Our starting design is an antibody Fv, modelled against a primosomal protein from Vibrio. Every structure and binding effect you will meet here is a prediction, and any of them may be mistaken.

The target sequence is: MSTPSIPLNEASDEIKLAVDLIFLLESHAIEPQIALAALEIVKRDFEQKLADAAVSPSIQPKTIAPLSDE

The starting design is: VH: QVQLVQSGAEVKKPGASVKVSCKASGYDFTVFVIHWVRQAPGQRLEWMGWIYIERDITKYSQKFQGRVTITRDTSASTAYMELSSLRSEDTAVYYCAGDPVTFLSLYNLTYWGQGTLVTVSS VL: DIQMTQSPSTLSASVGDRVTITCRASQSVSNYFAWYQQKPGKAPKLLIYDASSLQSGVPSRFSGSGSGTEFTLTISSLQPDDFATYYCQQYWGGTGTFGQGTKVEIK

Modelled complex:
Amino acid sequence: MSTPSIPLNEASDEIKLAVDLIFLLESHAIEPQIALAALEIVKRDFEQKLADAAVSPSIQPKTIAPLSDE
Amino acid sequence: QVQLVQSGAEVKKPGASVKVSCKASGYDFTVFVIHWVRQAPGQRLEWMGWIYIERDITKYSQKFQGRVTITRDTSASTAYMELSSLRSEDTAVYYCAGDPVTFLSLYNLTYWGQGTLVTVSS
Amino acid sequence: DIQMTQSPSTLSASVGDRVTITCRASQSVSNYFAWYQQKPGKAPKLLIYDASSLQSGVPSRFSGSGSGTEFTLTISSLQPDDFATYYCQQYWGGTGTFGQGTKVEIK
Repeated sequence: MSTPSIPLNEASDEIKLAVDLIFLLESHAIEPQIALAALEIVKRDFEQKLADAAVSPSIQPKTIAPLSDE
Repeated sequence: QVQLVQSGAEVKKPGASVKVSCKASGYDFTVFVIHWVRQAPGQRLEWMGWIYIERDITKYSQKFQGRVTITRDTSASTAYMELSSLRSEDTAVYYCAGDPVTFLSLYNLTYWGQGTLVTVSS
Repeated sequence: DIQMTQSPSTLSASVGDRVTITCRASQSVSNYFAWYQQKPGKAPKLLIYDASSLQSGVPSRFSGSGSGTEFTLTISSLQPDDFATYYCQQYWGGTGTFGQGTKVEIK
């Protein structure tokens, strides 16, 4: 499948985020198999969040607190 | 018409630091990945690192880790490369190079600055 | 680090010749691979990216092929403007290692 090359600032939000994630992973030299395994876990987490929102649309999504900075 | 314009030539003594600037124009600076590549006289091109401007994410070559720092100032559309603890072997032309990122093109070095000669001598 | 080895180091050719330059990577880089042209006193110019994709504005006499560990740049009919030094580059995993260069000279 040929996809036209479009500048990142004109791309959809999911493409922008995917590019951000690729640079983050590659800046830390993450092995592809580790990255795929981690992304599967992330995918399941967001699938759960979507399922929860669909059942109770008026409930605000939980905010995940950042981990320790130090 | 993307342009990368670098700061002028520098002469430094061993042990000093140098900071080279690279001003981008002709496109939204925030979507660039800027690489720094050097070339000593008569030698191959040597990749030093890159910065993804939008998120301030950097990656450095193992050889330069600990001596190189790549930064940006988005309000000035400018990236910087600072190399510390200079030695005579660091005498080279330093290039910035890069491309506005697309999904299909993350690491292309399409546009190059004119180069900055850094000479390290006592 | 991934090592990139070009051959030959120097190549003498005449206008009209078919020129072939090879580059070998010390480990697979898939198609994360580019070719550059550089003339004295000038910055490098991108010719081929992703192993075989021709950069905009580059003449069609330039072509790239290969994947994994072996890559080839071909100039189908050498022109006077093509006498230069050519560099290969890998960018697997967001790194960048260049070959030592191949100087193409007038025979």

We number residues sequentially along each chain. The heavy chain does nearly all the work. Its CDR-H2 and CDR-H3 loops gather around F23 on a target helix, with heavy Y52 and R55 engaging target D20 and heavy Y107 reaching target E26. CDR-H1 and CDR-H3 also hold the target's N-terminal stretch, from S5 to N9. Each variant is compared with the parent sequence, meaning the best design up to that point.

## Variant 1

We begin with heavy V31M/R55Y and light G93Y, and predicted binding is sharply reduced. In the parent, heavy V31 rests against target L8 and N9, heavy R55 forms a salt bridge with target D20, and light G93 grazes target E26. The variant cannot be placed reliably on the target. Lost charge pairing or added bulk could be responsible, but we cannot separate the replacements.

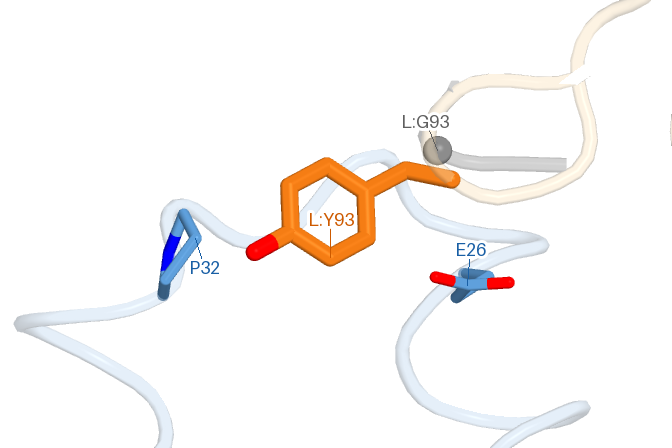
Light G93Y is overlaid on the parent's pose near target E26 and P32, with the old side chain gray, the new one orange and target residues blue. Throughout, dashed lines are the polar contacts of just the one model drawn; the discussion ignores those that don't recur across predictions.

## Variant 2

Heavy V33T/E54R/S105H scores far above the parent. In CDR-H2, heavy E54 makes no lasting contact, whereas arginine lies against target K16 and D20 and forms a salt bridge with the latter. Heavy H105 adds a hydrogen bond to target S5. Heavy T33 loosens its contact with target F23, while heavy I57 now meets that ring. Turning a negative charge positive beside an aspartate is an appealing explanation, though no replacement is tested alone. All three go forward in the new parent.

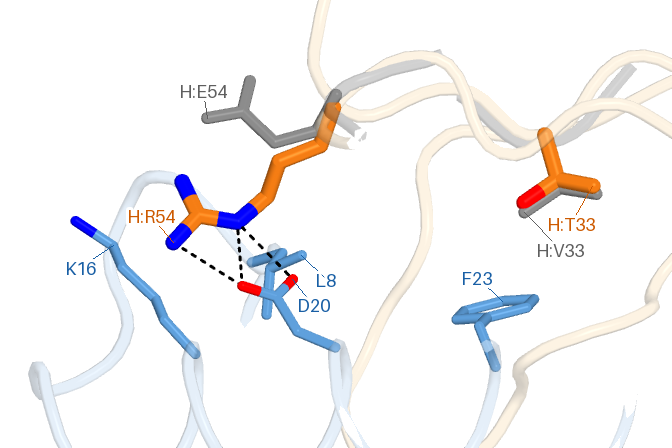
Heavy E54R and V33T are shown with target L8, K16, D20 and F23.

## Variant 3

With heavy R55L, predicted affinity is lower. Leucine still touches target D20 and also reaches target L67 and S68, but it cannot form arginine's salt bridge. Heavy R54 loses contact with target K16 as well. This suggests that the positive charge is worth more here than extra nonpolar contact.

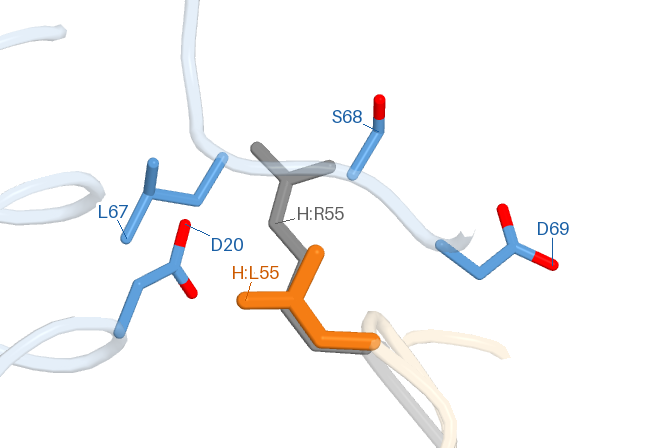
Heavy R55L is shown with target D20, L67, S68 and D69.

## Variant 4

The predicted effect of heavy I57S is strongly negative. Isoleucine covers target F23 and L24, while the small, polar serine only brushes target F23 and S27. Its neighbours suffer too: heavy R55 loses its salt bridge, and heavy R54 and K59 slip away from target K16 and S27, respectively. This hydrophobic contact may help seat the whole CDR-H2 loop.

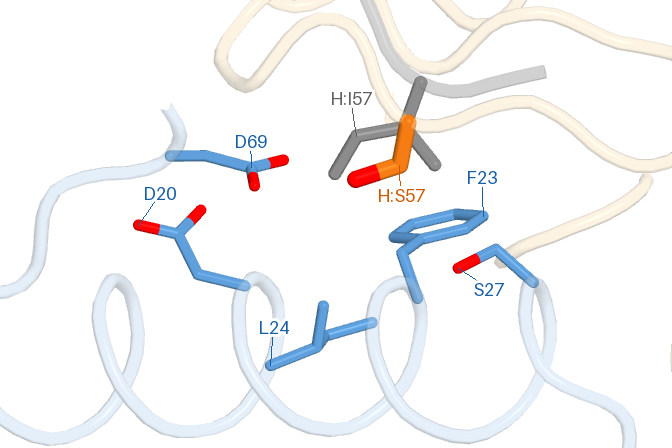
Heavy I57S is shown with target D20, F23, L24, S27 and D69.

## Variant 5

Next comes heavy Y107W, which scores below the parent. Both aromatic side chains lie against target F23 and E26, but only tyrosine hydrogen-bonds to E26. The larger ring apparently cannot make up for the missing hydroxyl.

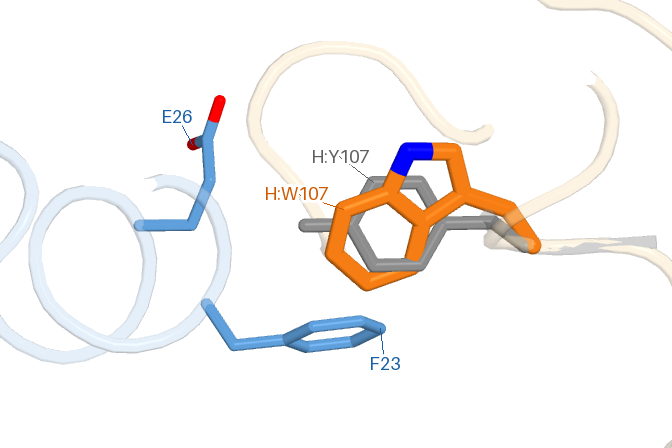
Heavy Y107W is shown with target F23 and E26.

## Variant 6

For heavy V101N, predicted binding is greatly reduced. This CDR-H3 valine nestles against target L8 and F23, and its backbone hydrogen-bonds to the backbone of L8. Asparagine keeps only the F23 contact, and heavy T102 loses target I6. Notice that a side-chain replacement can cost a backbone bond, here probably because a polar amide sits poorly among hydrophobic neighbours.

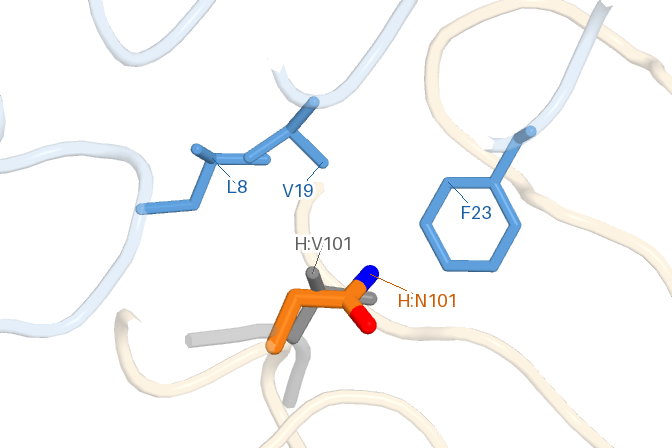
Heavy V101N is shown with target L8, V19 and F23.

## Variant 7

Combining heavy D28P/Y52K with light G93S gives a much lower predicted affinity. In the parent, heavy D28 and light G93 make only glancing contacts, but heavy Y52 touches target L8, V19, D20 and F23 and hydrogen-bonds to D20. No dependable pose emerges for the variant. Losing the tyrosine is my main suspect, although proline could also distort CDR-H1.

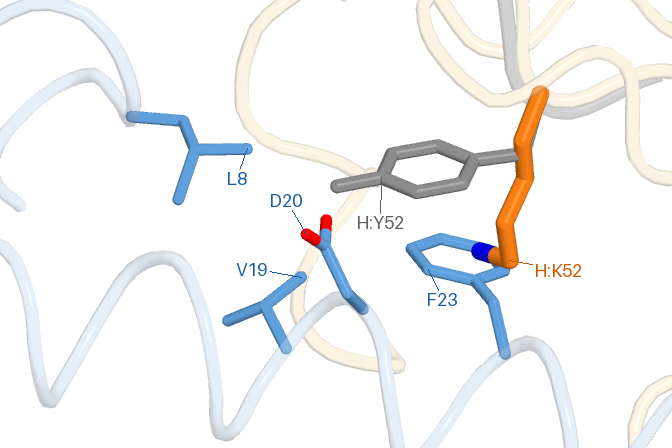
Heavy Y52K is overlaid on the parent's pose beside target L8, V19, D20 and F23.

## Variant 8

With heavy P100I, predicted binding is improved. Proline at this CDR-H3 position has no persistent contact, whereas isoleucine rests against target P7. Heavy Y27 also gains a hydrogen bond to target E10. The branched hydrophobic side chain seems to firm up the hold on the target's N-terminal stretch, and this variant becomes the parent.

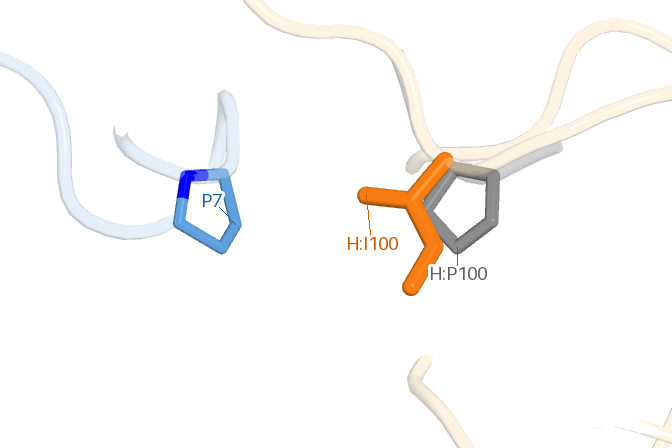
Heavy P100I is shown with target P7.

## Variant 9

Heavy Y27L/H105K/Y107E scores far below the parent. Heavy Y27 touches target P7 and hydrogen-bonds to target N9 and E10, and leucine keeps none of this. At heavy 105, lysine gives up what is by now a faint contact with target S5. Heavy E107 removes a ring from target F23 and puts a negative charge beside target E26. Repulsion plausibly compounds the losses, but we cannot apportion the blame.

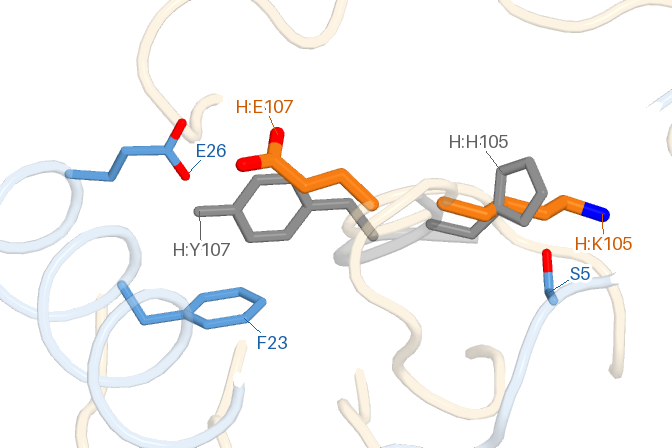
Heavy Y107E and H105K are shown with target S5, F23 and E26.

## Variant 10

For heavy Y52D, the predicted effect is severely negative. Where tyrosine spans target L8, V19, D20 and F23, we now have no trustworthy pose to inspect. We can infer that aspartate is too short and polar for that surface, and that its charge would oppose target D20.

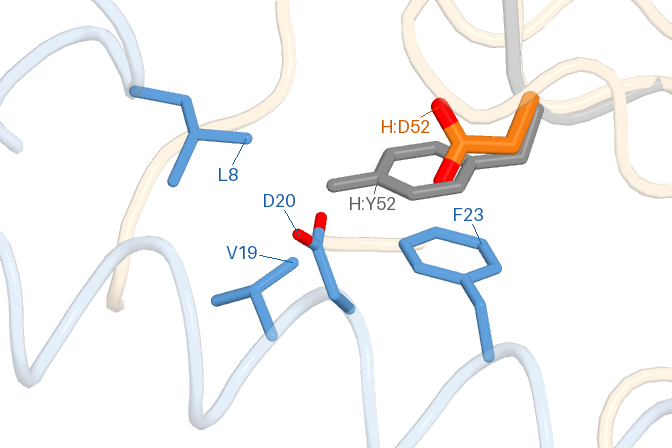
Heavy Y52D is overlaid on the parent's pose beside target L8, V19, D20 and F23.

## Variant 11

Take heavy Y27Q/Y107F together with light G94R, and predicted affinity is lower. Heavy Q27 only skims target P7, without tyrosine's hydrogen bonds. Heavy F107 stays against target F23 and E26 but cannot hydrogen-bond to the glutamate. Light R94 turns a marginal contact with target E26 into a salt bridge, yet that seems too little to offset the other changes.

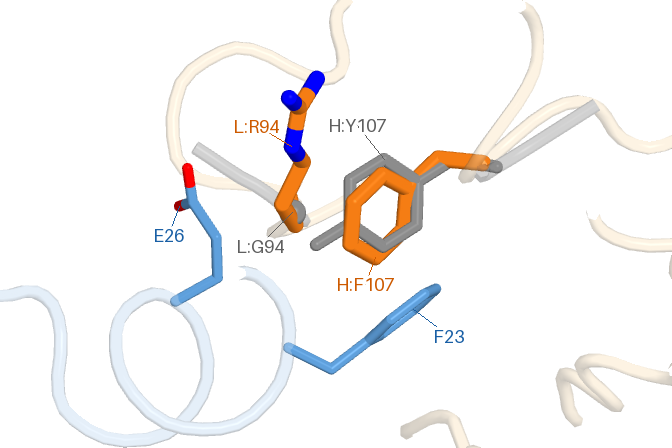
Heavy Y107F and light G94R are shown with target F23 and E26.

## Variant 12

Heavy D28L leaves predicted binding essentially unchanged. The CDR-H1 aspartate hardly reaches target N9, while leucine contacts N9 and the target's terminal D69 and E70. Heavy T30 and R54 also pick up target D69, through a hydrogen bond to its backbone and a salt bridge, respectively. These additions do not explain the flat result, though a chain end may be too mobile to offer much. We keep the parent.

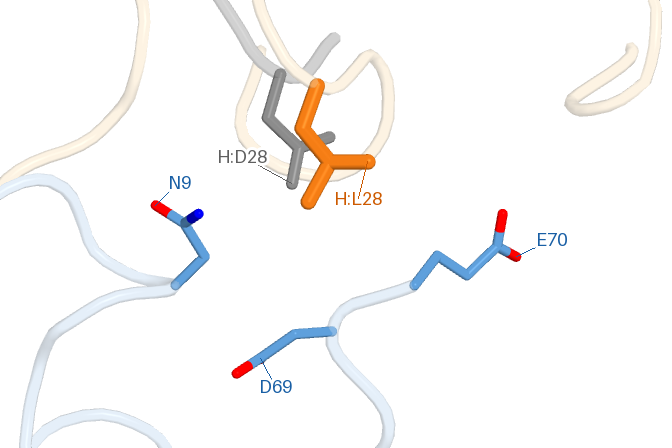
Heavy D28L is shown with target N9, D69 and E70.

## Variant 13

With heavy R54W/T102Q/L106V, predicted binding is heavily reduced. Tryptophan gives up arginine's salt bridge to target D20 and its contact with target K16. Heavy L106 spans target V19, I22 and F23, but the shorter valine reaches only F23. Heavy Q102 keeps threonine's contacts with target S5 and I6 and adds a hydrogen bond to S5, while heavy Y27 loses target P7 and E10. The losses presumably dominate, though no single replacement is isolated.

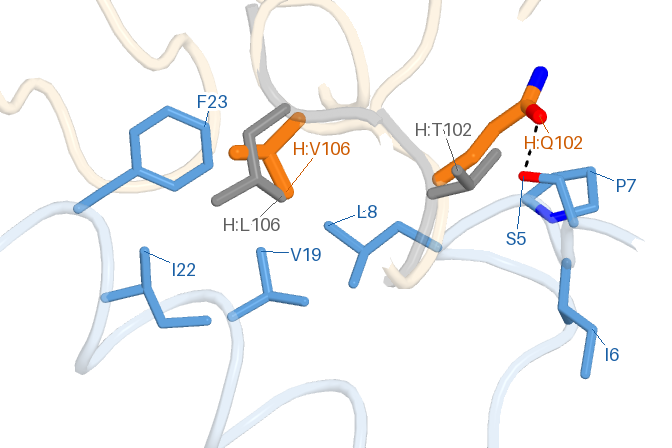
Heavy T102Q and L106V are shown with target S5, I6, P7, L8, V19, I22 and F23.

## Variant 14

Heavy Y27L/L106N with light G93K scores below the parent. Heavy L27 again sheds the tyrosine's contacts, and polar heavy N106 leaves the hydrophobic patch with only a trace of contact to target F23. Heavy I100 also loses target P7. Light K93 reaches beyond glycine's faint contact with target E26, touching target P32 and forming a salt bridge with target E31. Once more, a new light-chain charge pair appears insufficient to cover heavy-chain losses.

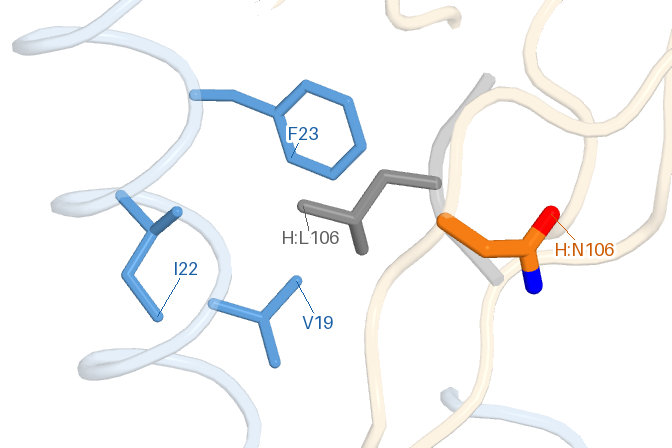
Heavy L106N is shown with target V19, I22 and F23.

## Variant 15

The predicted effect of heavy Y52M is negative. Methionine retains contact with target D20 and F23, but loses target L8 and V19 and the hydrogen bond to D20. A flexible hydrophobic chain seems to do only part of tyrosine's job.

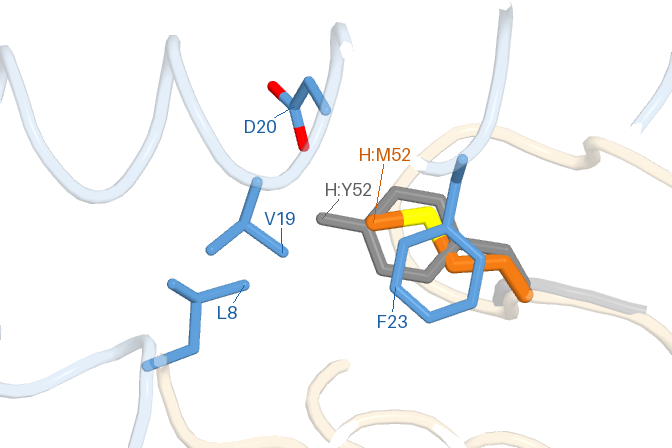
Heavy Y52M is shown with target L8, V19, D20 and F23.

## Variant 16

For heavy Y52H, predicted affinity is much lower. Histidine preserves the hydrogen bond to target D20 and the contact with target F23, yet it too loses target L8 and V19. Since methionine fares less badly without that bond, hydrophobic coverage probably matters a great deal here.

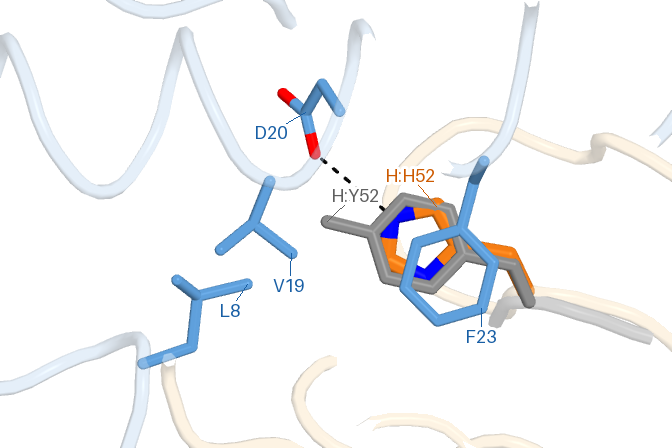
Heavy Y52H is shown with target L8, V19, D20 and F23.

## What the target wants

The best design overall is variant 8, carrying heavy V33T/E54R/P100I/S105H with the light chain untouched. It scores far above the start, and its interface is predicted with confidence.

Its sequence is: VH: QVQLVQSGAEVKKPGASVKVSCKASGYDFTVFTIHWVRQAPGQRLEWMGWIYIRRDITKYSQKFQGRVTITRDTSASTAYMELSSLRSEDTAVYYCAGDIVTFLHLYNLTYWGQGTLVTVSS VL: DIQMTQSPSTLSASVGDRVTITCRASQSVSNYFAWYQQKPGKAPKLLIYDASSLQSGVPSRFSGSGSGTEFTLTISSLQPDDFATYYCQQYWGGTGTFGQGTKVEIK

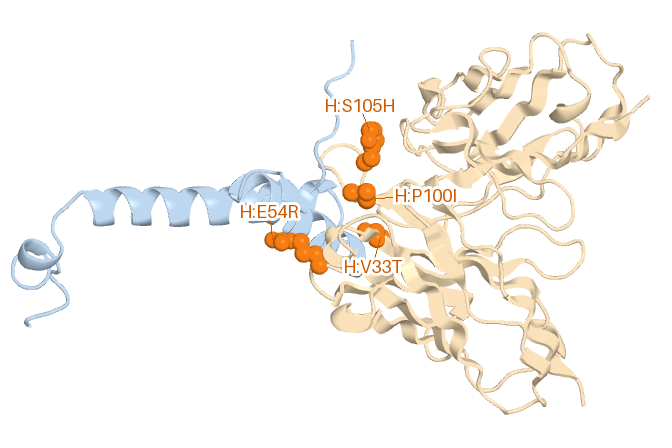
The final complex is shown with the target pale blue, the binder pale orange and side chains that differ from the start as orange spheres.

So what do the predictions favor? First, they favor hydrophobic cover over target F23 and its neighbours, from heavy I57, V101 and, on evidence from combined replacements, L106. Heavy I100 extends that cover to target P7. Second, they favor positive charge beside target D20, from heavy R55 and probably R54. Third, they favor tyrosine where nonpolar contact and hydrogen bonding are needed together: heavy Y52 at target D20, heavy Y107 at target E26 and, less directly shown, heavy Y27 at target N9 and E10.

The predictions argue against small or polar side chains on the hydrophobic patch, acidic ones facing target D20 or E26, and trading central contacts for new ones at the edge.